Scientist: The target is a peptidyl-prolyl cis-trans isomerase with this sequence: MTQAKAGDTLHLHYTGKLDDGSVFDSSQGREPLSFTLGSGQIIPGLDKGVTGMEEGEKRTVRVEPEEAYGEHHPERMQAVDRANIPDDIPTEPGTQLQVQTQDGQTVNVTVAEANEKELVLDANHPLAGKALTFDVELVKIDA

The starting design is a 64-residue minibinder: EEEEEEELEEMALRILEMLDQGKGARLFALNLEDEEEQEEYRRYLLNMEYYKNQMRRMARLLKQ

Predicted complex (target, then binder):
Amino acid sequence: MTQAKAGDTLHLHYTGKLDDGSVFDSSQGREPLSFTLGSGQIIPGLDKGVTGMEEGEKRTVRVEPEEAYGEHHPERMQAVDRANIPDDIPTEPGTQLQVQTQDGQTVNVTVAEANEKELVLDANHPLAGKALTFDVELVKIDA
Amino acid sequence: EEEEEEELEEMALRILEMLDQGKGARLFALNLEDEEEQEEYRRYLLNMEYYKNQMRRMARLLKQ
Repeated sequence: MTQAKAGDTLHLHYTGKLDDGSVFDSSQGREPLSFTLGSGQIIPGLDKGVTGMEEGEKRTVRVEPEEAYGEHHPERMQAVDRANIPDDIPTEPGTQLQVQTQDGQTVNVTVAEANEKELVLDANHPLAGKALTFDVELVKIDA
Repeated sequence: EEEEEEELEEMALRILEMLDQGKGARLFALNLEDEEEQEEYRRYLLNMEYYKNQMRRMARLLKQ
């Protein structure tokens, strides 16, 4: 009867959903997500919500933005010229893309708007400003 | 915390400016069939420390 506590490494299956019912990520068909509880590795609201779970337990965890990636900041959005963007990249609104800097670092951005000449890109975290719902199953605790 | 928010905002603005100018940054589609890219994207989505460390590293490099 071991309960998940800070310091434990957890193996968790999850399905993450937005308020409109869409799934933004799921571990279905893959290995469970592995993380150390209480270490700051995962979204604070999820960390809190899975604390105390037993192996095999299923739970639905609601996470408000302030316990995840916080508010959406419109000032982190900017129109960029399509002339410098490859023609074969999907650019419909909502598309997740990566920026790679000249030193090889990668950062995710979201297409907020698109027209023939510009893309409005959003450098906020994809989950900023969004309340999240996780259906989780605790697969294993490595204490 | 307030200092981290300023760094993230500054980094975001510089990355978007670099893209707009076509210098120092390039935009790529995610290759979700590549297992390493899928795993990195999931970490970016769910691992708060991973996300913040990536942003801090980027902000430091942009200062150079």

What does the site look like?

Colleague: The binder's first helix lies against target R76, Q78, V80 and V99, and its short strand pairs with the target's backbone at Q98 and Q100. Its second helix reaches an aromatic region around target Y14, Y69 and F134, and its third runs from target Q41 toward V107. The structures are computed, and every change in binding reflects a prediction for that variant, not a measurement.

Scientist: What happens in the first trial, G24N/Y51H?

Colleague: Computed binding goes down sharply. Originally, binder G24 makes a backbone hydrogen bond from a loop to target Q102, and Y51 in the third helix rests against target Y69 and H125. The variant cannot be placed reliably, so its contacts offer no explanation.

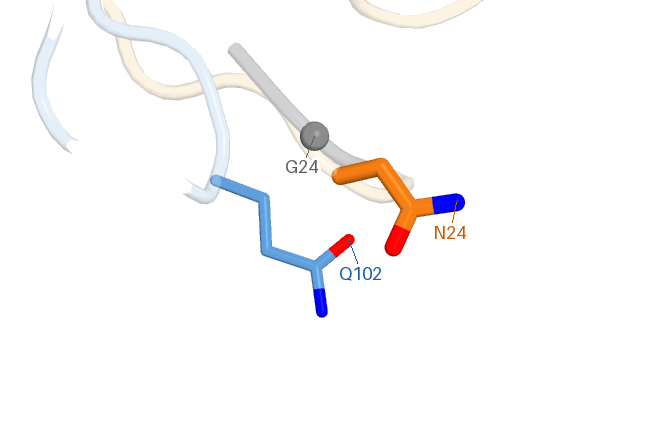
G24N near target Q102, with the old side chain gray, the new one orange and target residues blue. In every panel, a dashed line is a polar contact in that particular model; the text follows the consensus of the predictions, so the two can differ.

Scientist: What about F28I, in the strand?

Colleague: The modelled interaction gets much stronger. Isoleucine keeps the backbone bond to target Q98 and the packing against Q100, and also packs against Q98. Binder R26 gains a hydrogen bond to target Q100. A beta-branched side chain favors strand geometry and may fit better between these glutamines. F28I enters the working design.

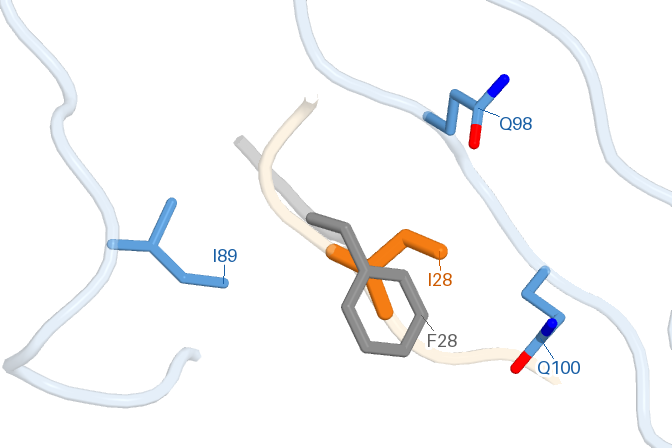
F28I beside target I89, Q98 and Q100.

Scientist: And R42M/Y44Q, in the second helix?

Colleague: That pair makes the modelled interaction far weaker. Methionine still touches target D25 but leaves R30. Glutamine finds hydrogen bonds to target T106 and N108, but gives up the tyrosine's packing against H125 and P126. Losing that ring may outweigh the polar gains, though neither mutation is tested alone.

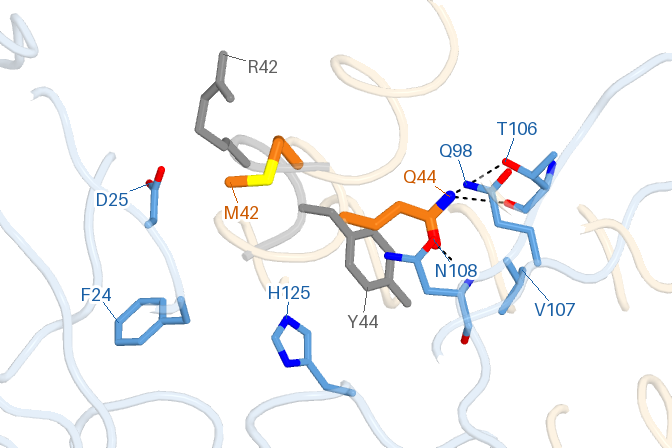
R42M/Y44Q with target D25, T106, N108 and H125.

Scientist: How does I28Y compare with the working design?

Colleague: Computed binding goes down. The backbone bond to target Q98 survives, but packing against that residue disappears, as does binder R26's added hydrogen bond to target Q100. Tyrosine thus behaves like the original phenylalanine, suggesting that a large ring fits this spot less well. Isoleucine stays.

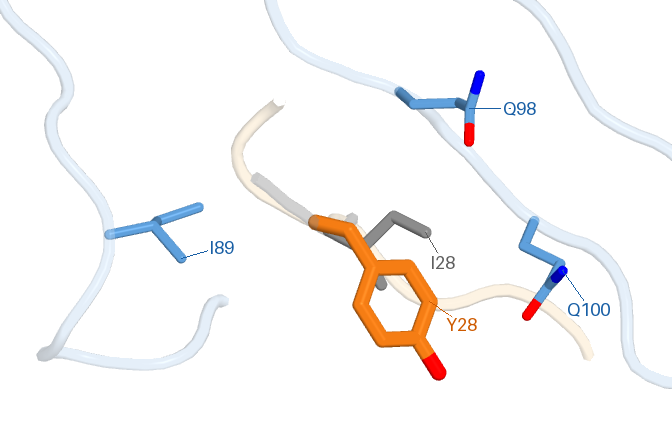
I28Y beside target I89, Q98 and Q100.

Scientist: What does L16I do in the first helix?

Colleague: It weakens the modelled interaction greatly. Leucine reaches target M77, Q78 and L121, whereas isoleucine reaches only Q78. Binder E5 and A12 also lose hold of target R76. The side chains are equal in size, so shape probably matters: branching near the backbone suits a helix less well and may keep the tip from target L121.

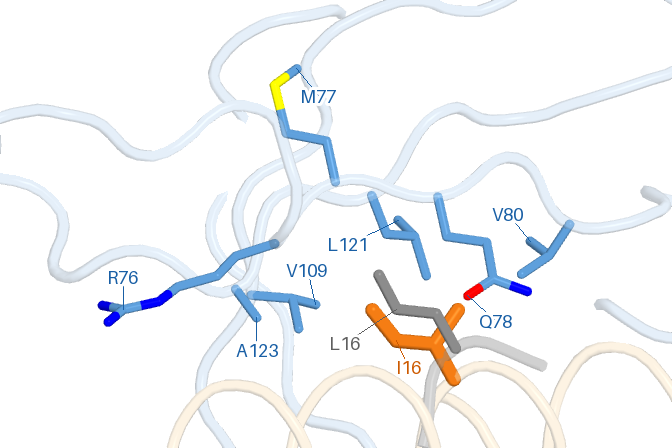
L16I among target M77, Q78 and L121.

Scientist: How does E9N/M48P fare?

Colleague: Computed binding goes up, and both mutations join the working design. In the first helix, asparagine removes a negative charge beside target E75 and hydrogen-bonds to E75 and R76. Proline, at the start of the third helix, loses a backbone bond to target Q41 and trades packing against P44 and A68 for I42 and I43, keeping Y69. Relieved repulsion or a firmer helix start could each contribute.

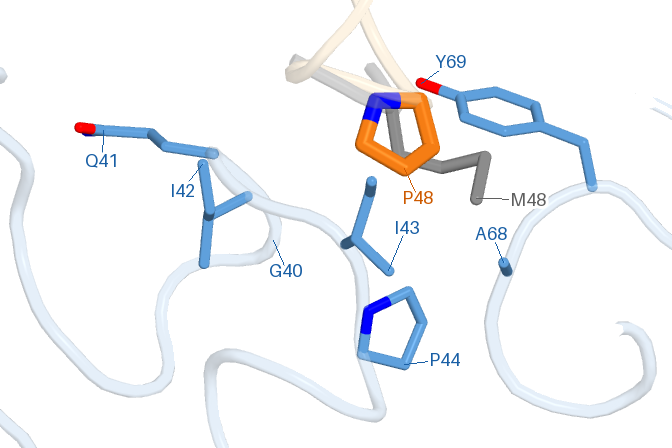
M48P with target Q41, I42, I43, P44 and Y69.

Scientist: What comes of I28H/L46Y?

Colleague: Computed binding is about the same, so neither is kept. Histidine hydrogen-bonds to target Q100 but stops packing against Q98. Tyrosine, at the end of the second helix, retains target Y14 and F134, adds F24 and hydrogen-bonds to D25. The mutations might both be neutral, or their effects might cancel.

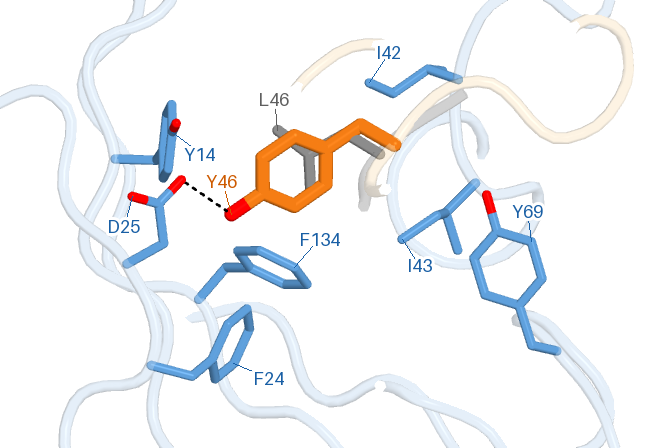
L46Y among target Y14, F24, D25 and F134.

Scientist: And N47S, in the loop between the second and third helices?

Colleague: The modelled interaction gets weaker. Serine still hydrogen-bonds to the backbone of target Q41, and its own backbone gains a bond to Y69, but asparagine's packing against Q41 is gone. Farther away, binder N9 loses contacts with target E75 and R76, so the cause may not be purely local.

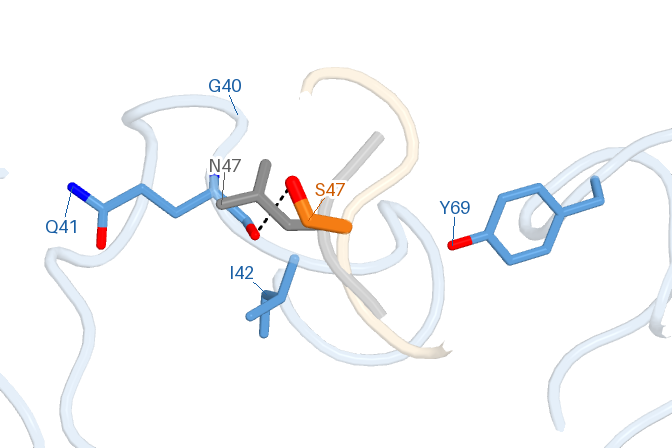
N47S near target Q41 and Y69.

Scientist: What is the result of N9T/A12L?

Colleague: The modelled interaction gets stronger, and the working design takes both. Threonine keeps a hydrogen bond and packing with target R76 while letting go of E75. Where alanine touches only target R76, leucine also reaches V107 and A123. Filling that hydrophobic space beside the first helix is a plausible benefit, but this trial cannot divide the credit.

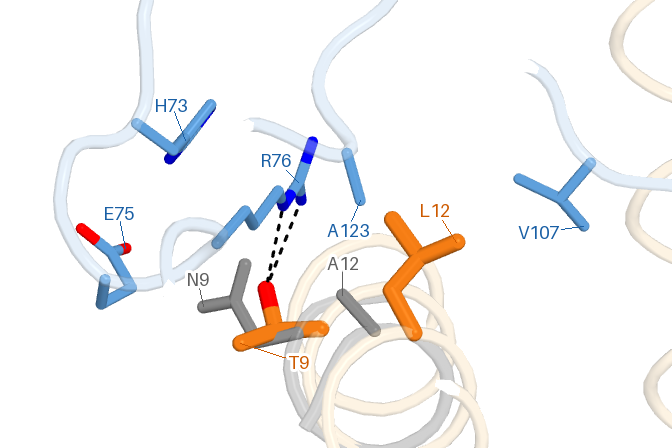
N9T/A12L with target E75, R76, V107 and A123.

Scientist: What about Y41F/L46A, both in the second helix?

Colleague: Computed binding drops steeply. Phenylalanine settles against target Q96, which tyrosine only grazes. Alanine loses the leucine's packing against target Y14 and F134, along with the backbone bond to I43. Emptying that aromatic pocket seems the likelier cause, although the mutations come together.

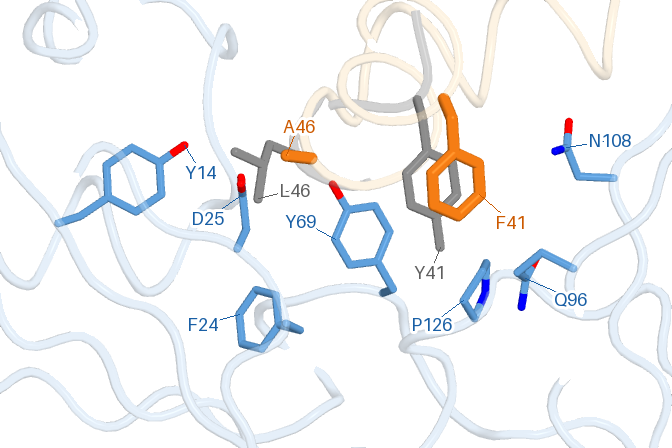
Y41F/L46A with target Y14, Q96 and F134.

Scientist: How does D20N turn out?

Colleague: The modelled interaction is essentially unchanged, and aspartate stays. Either residue in this first-helix position touches target V80 and makes hydrogen bonds with D81 and N84. Asparagine removes a negative charge near target D81, so that repulsion apparently costs little.

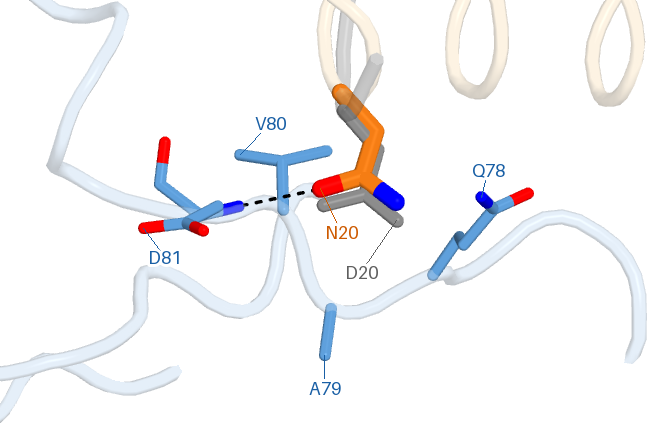
D20N beside target V80 and D81.

Scientist: And A29Y/L46F?

Colleague: Computed binding goes down. In the loop after the strand, tyrosine rests against target P90, which alanine scarcely reaches. Phenylalanine keeps target F134 and meets the target's L33, I42 and L46, but loses Y14 and the backbone bond to I43. The ring may sit differently in the pocket, yet bulk alone is a poor explanation, since the earlier pair containing L46Y holds level. A29Y could also be responsible.

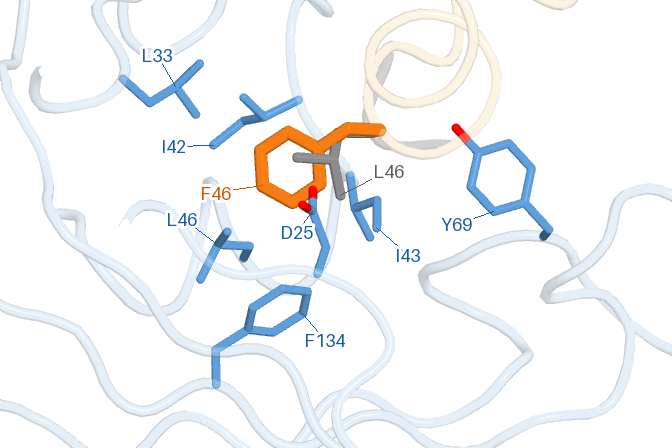
Binder L46F among target L33, I42, I43 and F134.

Scientist: What happens with L30Y/L45A?

Colleague: The modelled interaction becomes much weaker. Tyrosine, in the loop after the strand, keeps target Q98 and adds L97. Alanine in the second helix preserves the backbone bond to target Y69 but loses the leucine's packing against D25, P126 and L127. That lost side-chain coverage probably matters, though its effect is not isolated.

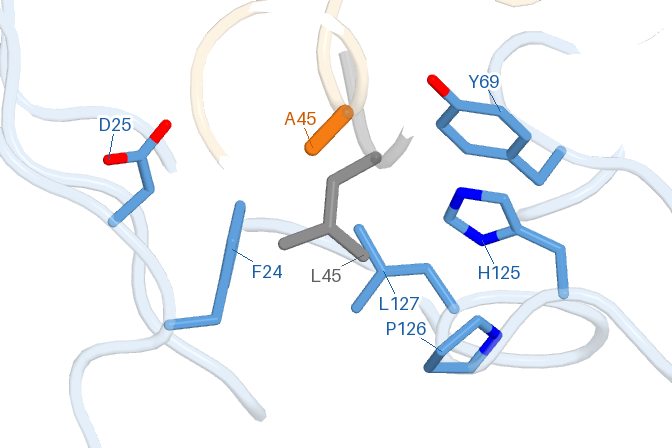
L45A with target D25, Y69, P126 and L127.

Scientist: What does R42H do on its own?

Colleague: Computed binding hardly moves, so arginine remains. In the working design it hydrogen-bonds to target Y14 and the E31 backbone and touches L33, while lying near positively charged R30. Histidine instead packs and hydrogen-bonds with target D25 and R30. The two polar arrangements appear to serve about equally well.

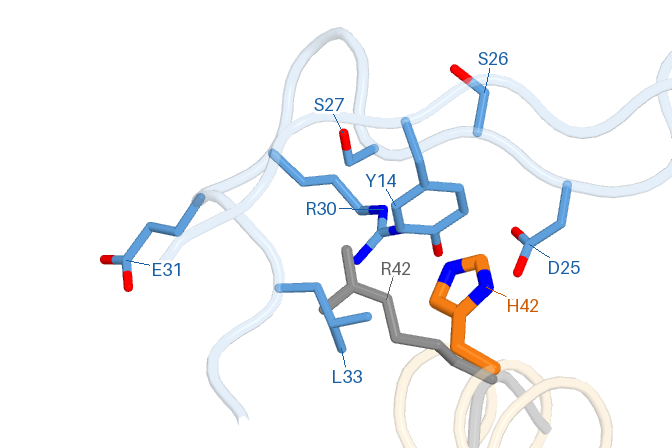
R42H with target Y14, D25, R30, E31 and L33.

Scientist: How about L16D/L19R?

Colleague: There is a large fall in computed binding. Binder L16 covers target Q78 and L121, and binder L19 covers target V80 and V99. Aspartate moves to target V80, D81 and N84, and arginine also goes to N84. Binder L8 and T9 lose contacts with target R76. This suggests that charging the first helix's hydrophobic face shifts it along the target.

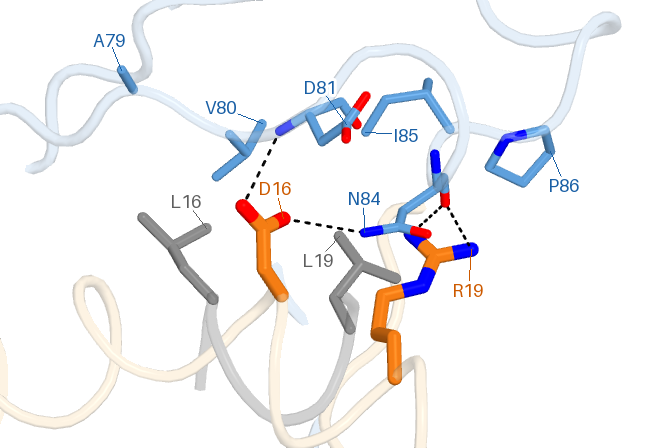
L16D/L19R near target V80, D81 and N84, with the old binder laid onto the new pose.

Scientist: What follows from D20S/N47R?

Colleague: The modelled interaction stays about level, and the pair is not carried forward. Serine keeps contact with target V80 and N84 but loses the bond to the D81 backbone. Arginine leaves target Q41 and hydrogen-bonds to the backbone of S34. Packing against target Q41 therefore seems dispensable here, which cautions against blaming its loss alone for the N47S result.

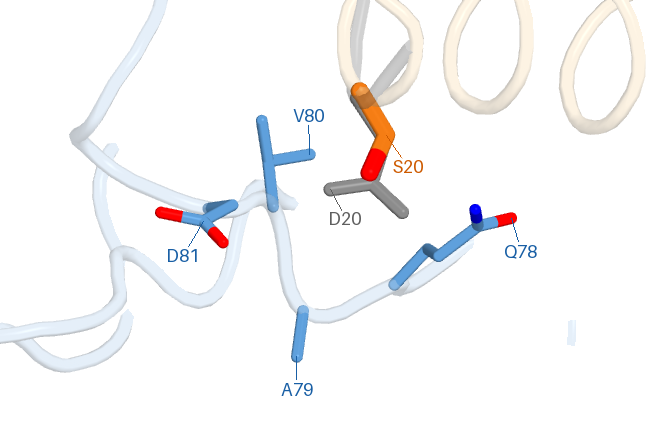
D20S beside target V80 and D81.

Scientist: And A25Y, in the strand?

Colleague: Computed binding shows no clear change, so alanine stays. Tyrosine lies against target V99, T101 and Q102, a surface alanine only brushes. Meanwhile, binder G24 loses its backbone bond to target Q102, and binder L12 loses target V107. The gains and losses may offset each other.

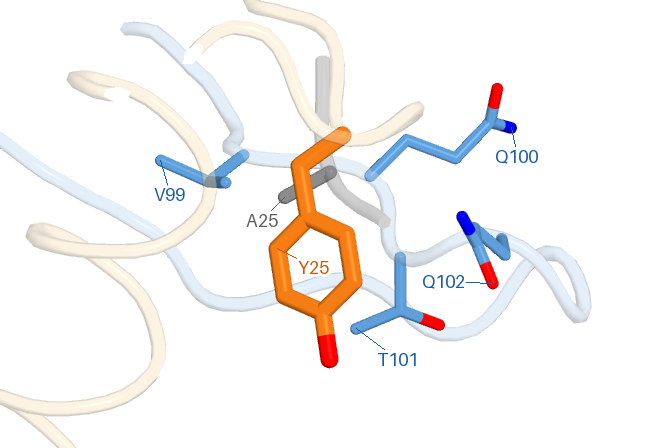
A25Y with target V99, T101 and Q102.

Scientist: Which design is best overall?

Colleague: It carries E9T/A12L/F28I/M48P relative to the start. Its modelled interaction is much stronger, and its interface is predicted with confidence. The sequence is: EEEEEEELTEMLLRILEMLDQGKGARLIALNLEDEEEQEEYRRYLLNPEYYKNQMRRMARLLKQ

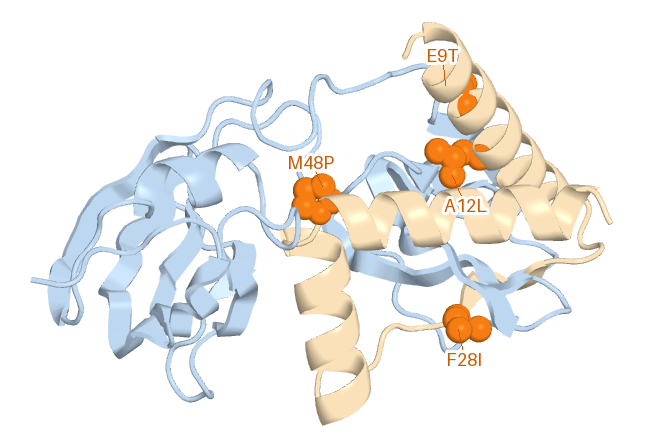
The whole final complex, with the target pale blue, the binder pale orange and side chains that differ from the start as orange spheres.

Scientist: So what does this target want from a binder?

Colleague: Along the first helix, the predictions favor a hydrophobic face, with binder L12 against target V107 and A123, binder L16 against target Q78 and L121, and binder L19 against target V80 and V99. They also favor designs with a neutral hydrogen-bonding residue at binder position 9, beside target E75 and R76. In the strand, they favor backbone pairing with target Q98 and Q100, and isoleucine at binder position 28 gives the clearest gain from a single mutation.

Across the rest of the site, the favored designs keep binder Y44 against target H125 and P126, binder L45 against target P126 and L127, and binder L46 against target Y14 and F134, with proline starting the third helix. Those preferences come from paired mutations and are less certain individually. Binder positions 20, 25 and 42 tolerate some variation.

The predictions argue against phenylalanine or tyrosine at binder position 28, isoleucine at 16 and serine at 47. The paired trials also discourage charging positions 16 and 19, trimming 45 or 46 to alanine, and combining G24N with Y51H. Added hydrogen bonds are not expected to make up reliably for the loss of a well-fitted hydrophobic side chain.